Client: The target is proteasome subunit beta: MDTAISLAGKDFVLSAADVTAARSIVVMKEDQDKIQELDRFRLLSAGGDLGDVAQFTEYIQRNVHLYELRAGTSLSTRQIAHFIRGELARALRERPYEINLILGGYDQGEGTSLYYIDYLGSLHMMKYTAQGYAAYFVLSTLDRLYRPNMNLEEALEVLRACLDEMGRRFLLKQRHFMVKIADERGVRVLENAFVDASGTPTSSVTGAAAAAATS

The starting minibinder is: MPDINNLKSYLSDEEYKEFFKEFFKRADKYLEEVEEKGPGLYTEKDIEKEFERIEAEVLDEILKKR

Consultant: All the structures and outcomes here are a model's predictions, plausible but not confirmed by measurement.

Client: What happens with binder substitutions Phe23 to Arg and Glu35 to Lys?

Consultant: Both sit in helix 2, where Phe23 touches target Tyr136 and Glu35 touches target Phe170. The pair is predicted to be severely damaging. The mutant cannot be placed reliably on the target, so contacts offer no explanation. The starting design remains the reference, the best so far.

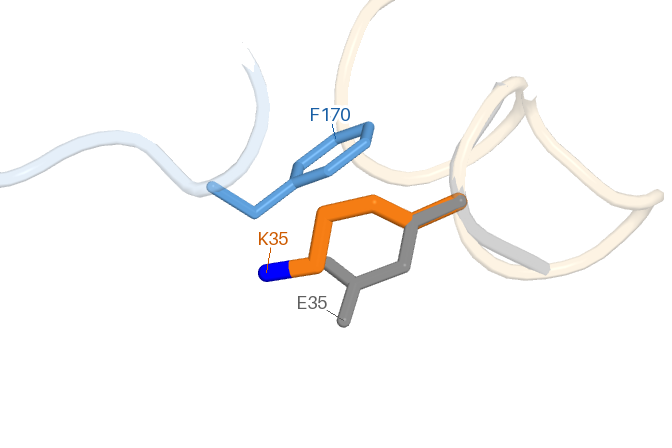
Glu35 to Lys near target Phe170, overlaid on the earlier pose, with the old side chain gray, the new one orange and the target blue. These views use one predicted model apiece and draw its polar contacts as dashes; only those that persist from model to model count as bonds in the text.

Client: And Ala27 to Glu with Glu48 to Leu?

Consultant: Ala27 in helix 2 meets target Phe137, while Glu48 in helix 3 lies against target Tyr133, near the like-charged Asp2. The prediction is damaging. Both ring contacts persist and Glu27 gains a salt bridge to target Arg169, but hydrogen bonds to target His124 and Tyr128 disappear elsewhere, perhaps outweighing that gain.

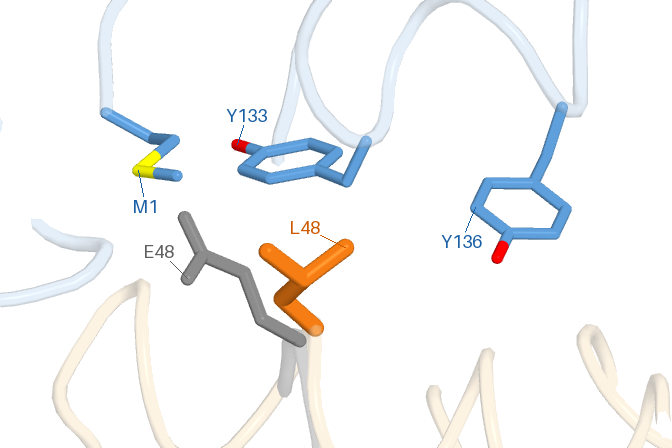
Glu48 to Leu beside target Met1, Tyr133 and Tyr136.

Client: What about Ile47 to Tyr?

Consultant: Ile47 in helix 3 rests on target Tyr133. This substitution is predicted to be highly advantageous, and the mutant becomes the reference. Tyr47 keeps that contact, and binder Glu44 joins it. Target Phe170 trades binder residues 34, 35 and 39 for Leu31 and Phe51. The larger ring probably helps the helices fit around these aromatic side chains.

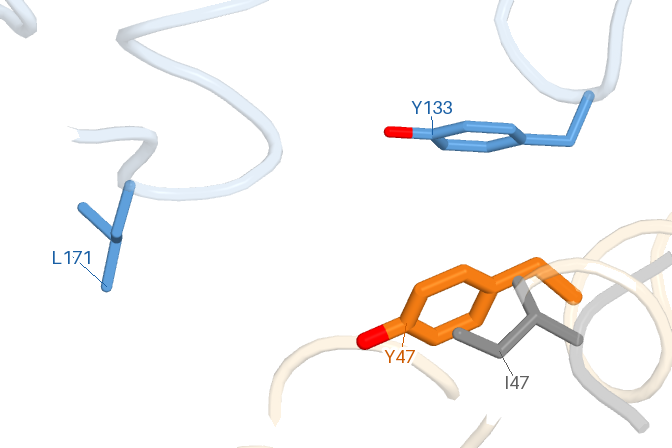
Ile47 to Tyr with target Tyr133 and Leu171.

Client: Ile4 to Pro with Glu44 to Asp?

Consultant: Ile4 in helix 1 touches target Tyr136 and Leu139. Glu44 in helix 3 contacts target Tyr133 and hydrogen-bonds to the backbone of Met1 and Asp2. Together the changes are predicted to be damaging. Pro4 keeps its partners, while Asp44 loses the Asp2 bond but pairs with target Arg175. Both new residues generally favor helices less, which may be the cost.

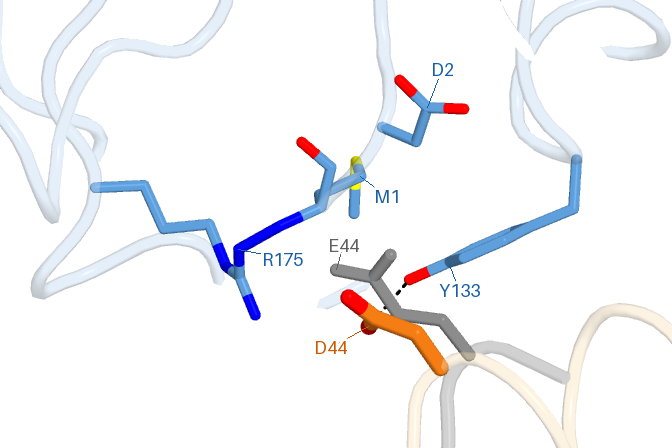
Glu44 to Asp among target Met1, Asp2, Tyr133 and Arg175.

Client: How do Phe20 to Lys and Glu52 to Gln fare?

Consultant: Phe20 in helix 2 covers target Tyr136 and Ser140, and Glu52 in helix 3 only grazes Tyr136. The expected effect is damaging. Gln52 stays peripheral, while Lys20 exchanges the ring's packing for a salt bridge to target Asp143, possibly a poor trade.

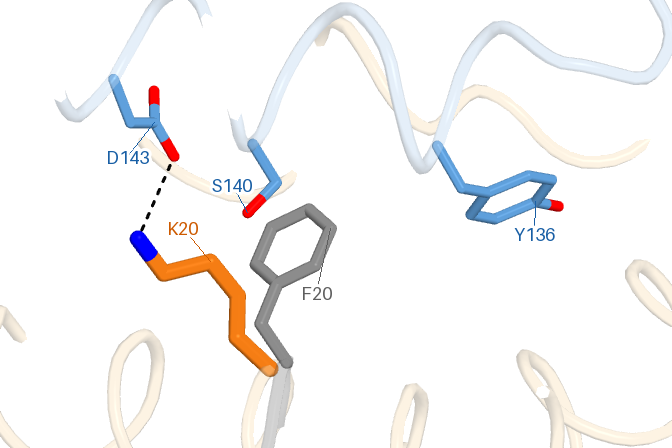
Phe20 to Lys with target Tyr136, Ser140 and Asp143.

Client: And Phe24 to Ile with Phe51 to Leu?

Consultant: Phe24 in helix 2 contacts target Tyr136, Phe137 and Ser140. Phe51 in helix 3 nestles among target Tyr133, Tyr136, Phe137 and Phe170. This mutant is predicted to be damaging. Ile24 hardly reaches the target and Leu51 loses Phe170, suggesting that the smaller pair underfills this aromatic patch.

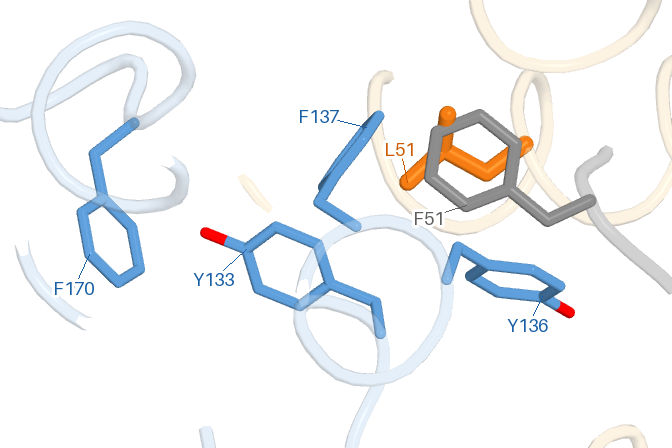
Phe51 to Leu among target Tyr133, Tyr136, Phe137 and Phe170.

Client: What if Phe20 to Lys comes with Glu55 to Val?

Consultant: Both original residues touch target Tyr136, and Glu55 in helix 3 also hydrogen-bonds to it. The prediction is severely damaging. No dependable pose emerges, so it is only an inference that removing two partners of Tyr136 undermines the interface.

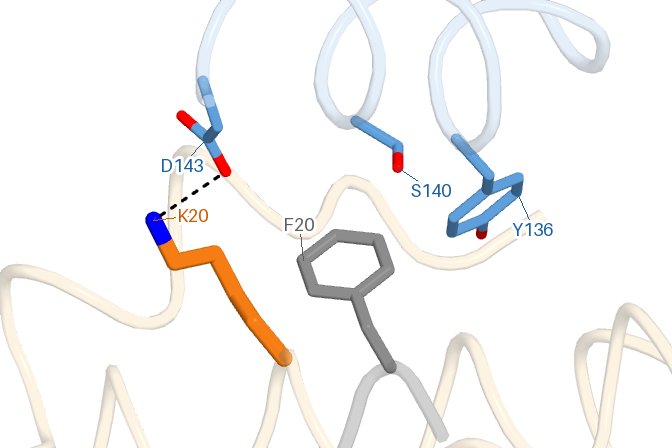
Phe20 to Lys near target Tyr136, Ser140 and Asp143.

Client: Thr43 to Ser?

Consultant: Thr43 lies in a binder loop, without lasting target contact. Serine is predicted to be tolerated, leaving the reference unchanged. It makes no stable contact either, so the missing methyl group probably matters little.

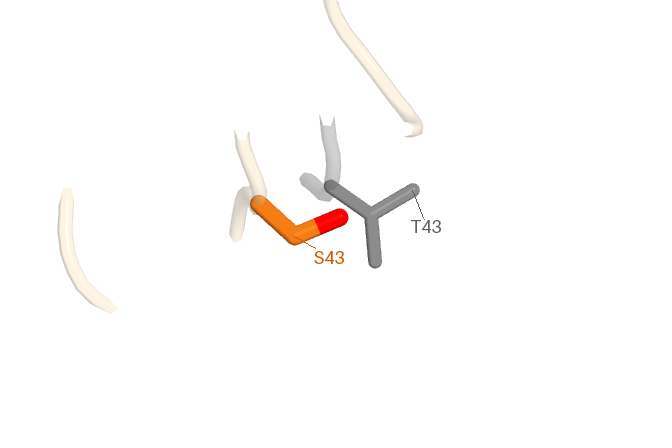
Thr43 to Ser, with no target residue close enough to show.

Client: What about Lys8 to Glu and Glu35 to Asn?

Consultant: Lys8 in helix 1 hydrogen-bonds to target Tyr128 and forms a salt bridge with Asp143. Glu35 now just brushes target Leu171. The combination is predicted to be damaging. Asn35 settles against Leu171, but Glu8 loses both interactions and brings a negative charge beside Asp143, making repulsion a likely contributor.

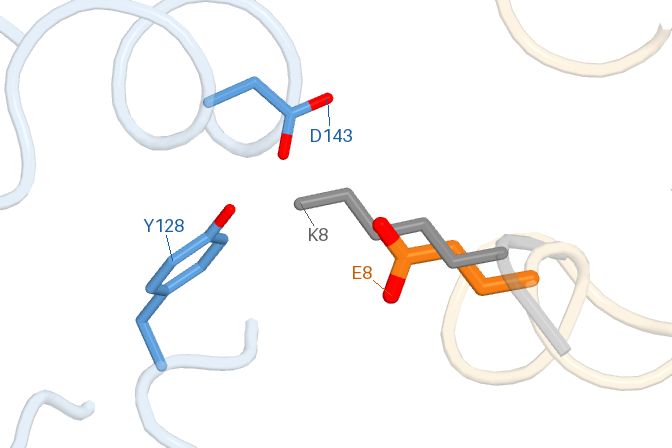
Lys8 to Glu with target Tyr128 and Asp143.

Client: And Phe24 to Ile alone?

Consultant: Phe24 spans target Tyr136, Phe137 and Ser140. Isoleucine is predicted to be tolerated, though it is not carried forward here. It keeps only the Phe137 contact, which apparently suffices. That points to Leu51, alone or in combination, as the trouble in the earlier pair.

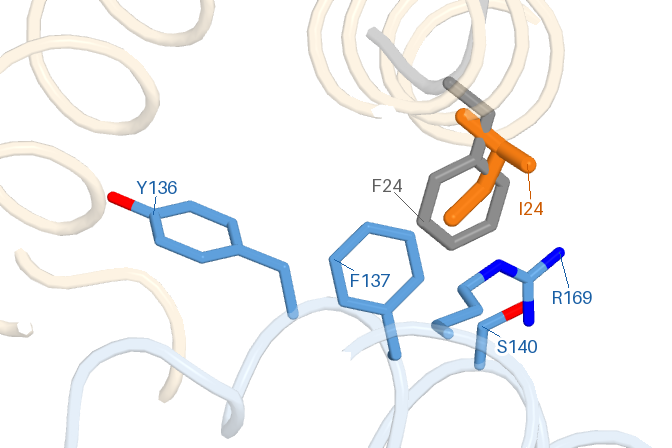
Phe24 to Ile with target Tyr136, Phe137, Ser140 and Arg169.

Client: Phe23 to Met?

Consultant: Phe23 leans on target Tyr136. This change is predicted to be severely damaging. Methionine still reaches Tyr136, so the contacts do not readily explain so large an effect. A flexible chain may be a poor substitute for a flat, rigid ring.

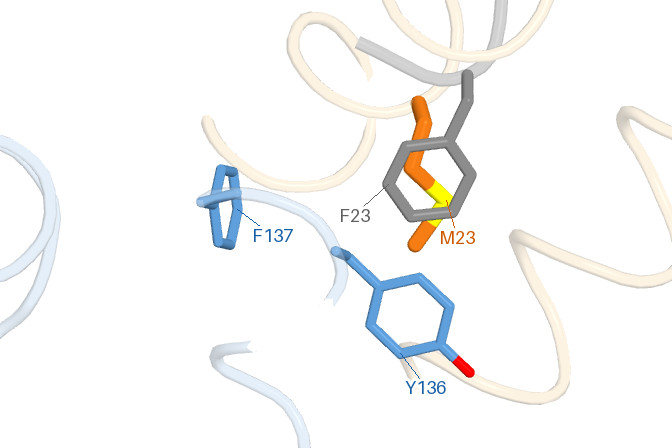
Phe23 to Met beside target Tyr136 and Phe137.

Client: How about Tyr47 to Met?

Consultant: Tyr47 sits against target Tyr133. Replacing it is predicted to be damaging. Met47 keeps Tyr133 and adds target Ile25 and Leu172, but binder Phe20 leaves target Tyr136, and hydrogen bonds to target His124 and Tyr128 vanish. Tyrosine may seat the whole binder better than methionine or isoleucine does.

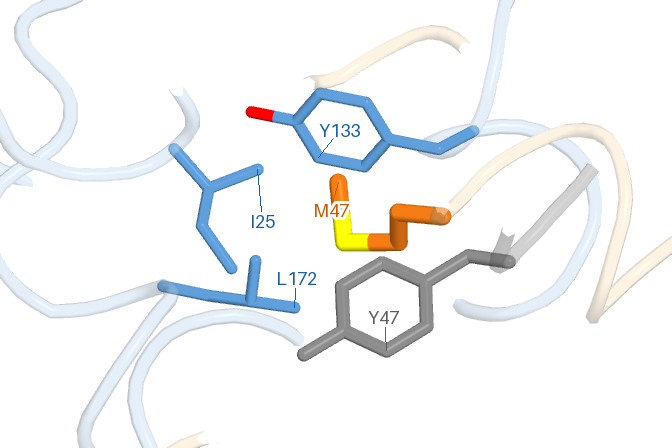
Tyr47 to Met with target Ile25, Tyr133 and Leu172.

Client: Phe24 to Ile together with Glu35 to Arg?

Consultant: Phe24 touches target Tyr136, Phe137 and Ser140, while Glu35 skims target Leu171. The pair is predicted to be advantageous, and both enter the reference. Ile24 holds Phe137, and Arg35 lies along Leu171 and hydrogen-bonds to the backbone of target Arg169. Since Ile24 alone changes little, the gain probably comes from arginine's long reach and hydrogen-bond donors.

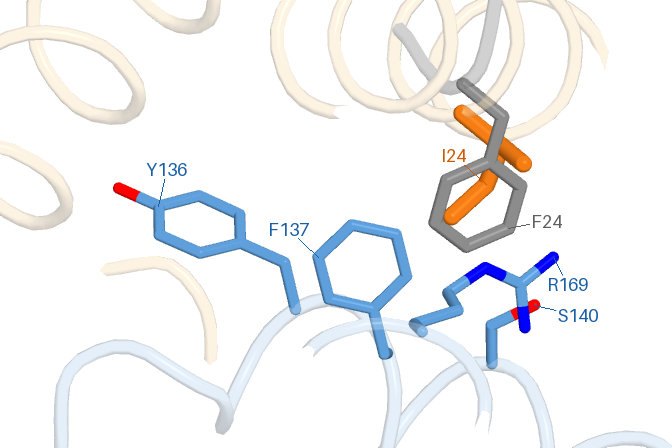
Phe24 to Ile near target Tyr136, Phe137, Ser140 and Arg169.

Client: And Ile4 to Arg with Ile24 to Val?

Consultant: Ile4 contacts target Tyr136 and Leu139, and Ile24 contacts target Phe137. The predicted result is severely damaging. Val24 retains Phe137, while Arg4 bonds to the backbone of target Gly132 but leaves Leu139. Binder Leu31 and Phe51 also lose target Phe137 and Tyr136, respectively. Poorer hydrophobic packing is plausible, though neither substitution can be singled out.

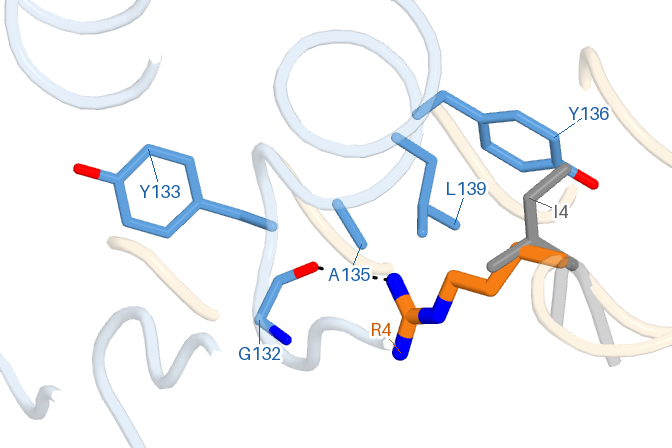
Ile4 to Arg with target Gly132, Ala135, Tyr136 and Leu139.

Client: What does Phe20 to Ile do?

Consultant: Phe20 lies across target Tyr136 and Ser140. Isoleucine here is predicted to be highly damaging. It reaches only Ser140, and binder Phe51 also loses Tyr136, although binder Pro2 and Phe19 move against it. As with lysine, the missing ring seems to matter, and being hydrophobic is apparently not enough.

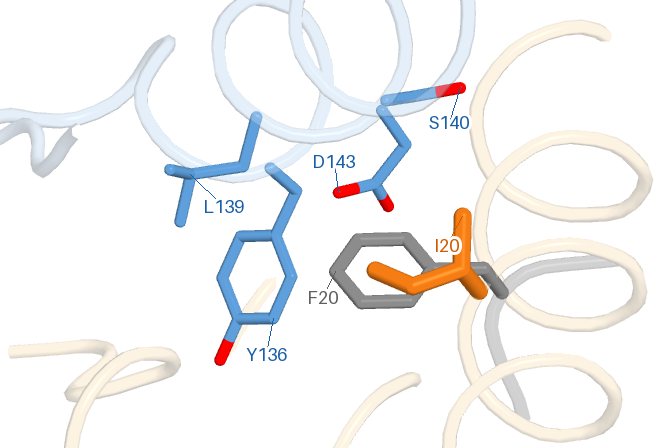
Phe20 to Ile with target Tyr136, Leu139, Ser140 and Asp143.

Client: Asn6 to Leu?

Consultant: Asn6 in helix 1 hydrogen-bonds to target Asp118, Ser122 and His124. The swap is predicted to be tolerated, and the reference keeps asparagine. Leu6 rests against target Tyr116 and His124, and binder Lys8 regains its bond to target Tyr128, which may offset the lost polar contacts.

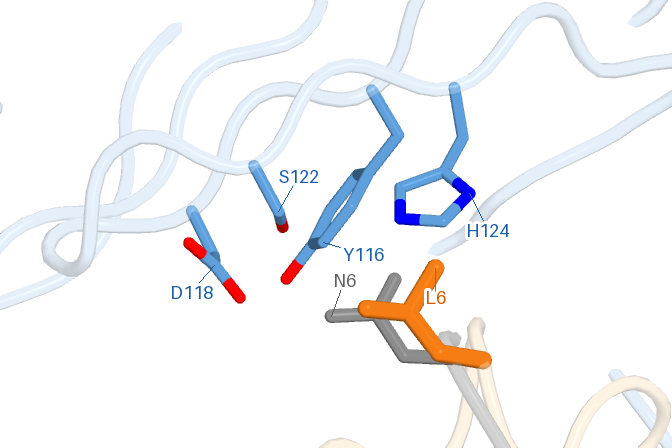
Asn6 to Leu among target Tyr116, Asp118, Ser122 and His124.

Client: What about Phe51 to Tyr?

Consultant: Phe51 touches target Tyr133, Tyr136, Phe137 and Phe170. Adding the hydroxyl is predicted to be severely damaging. Tyr51 bonds to the backbone of target Arg169, but both it and binder Tyr47 lose Tyr133. Accommodating that polar group probably disturbs the aromatic cluster.

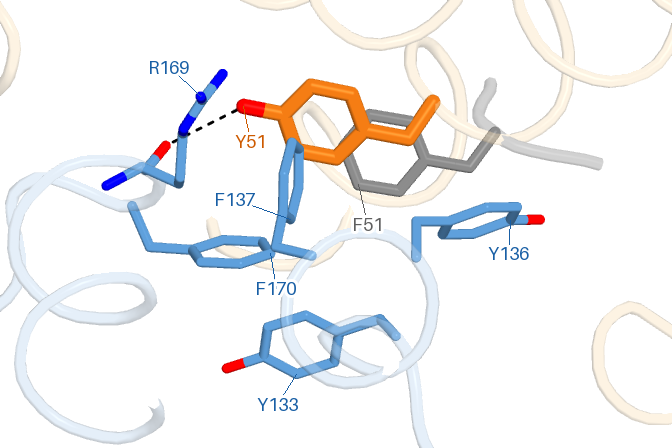
Phe51 to Tyr with target Tyr133, Tyr136, Phe137, Arg169 and Phe170.

Client: Which design is best overall?

Consultant: The mutant carrying Phe24 to Ile, Glu35 to Arg and Ile47 to Tyr, a combination predicted to be highly advantageous over the start, with a confidently modelled interface: MPDINNLKSYLSDEEYKEFFKEFIKRADKYLEEVREKGPGLYTEKDYEKEFERIEAEVLDEILKKR

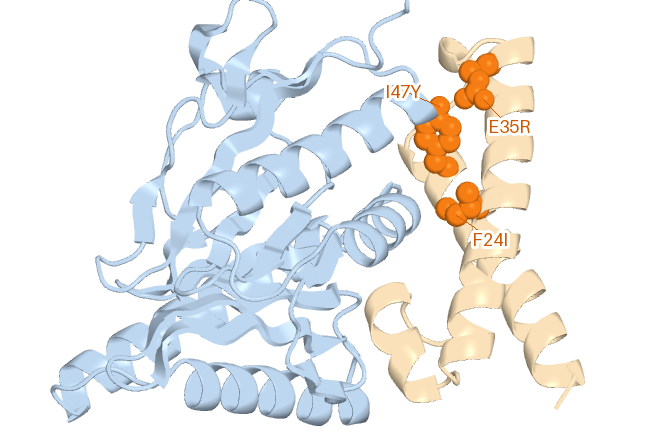
The final complex, with the target pale blue, the binder pale orange and the substituted side chains as orange spheres.

Client: So what does this target want from a binder?

Consultant: The predictions favor close packing around target Tyr133, Tyr136, Phe137 and Phe170. On the binder, that means phenylalanine at 20, 23 and 51, tyrosine at 47, and arginine at 35 to reach the target backbone. They also support keeping hydrophobic Ile4, positive Lys8 facing target Asp143, and Glu55 bonded to target Tyr136, although that evidence comes only from paired substitutions. There is more freedom elsewhere, since the binder accepts leucine at 6, isoleucine at 24 and serine at 43.

The predictions disfavor replacing the key rings with nonaromatic side chains, adding a hydroxyl at 51 and, probably, placing negative charge beside target Asp143. An extra salt bridge or hydrogen bond is not expected to make up for disrupted aromatic packing.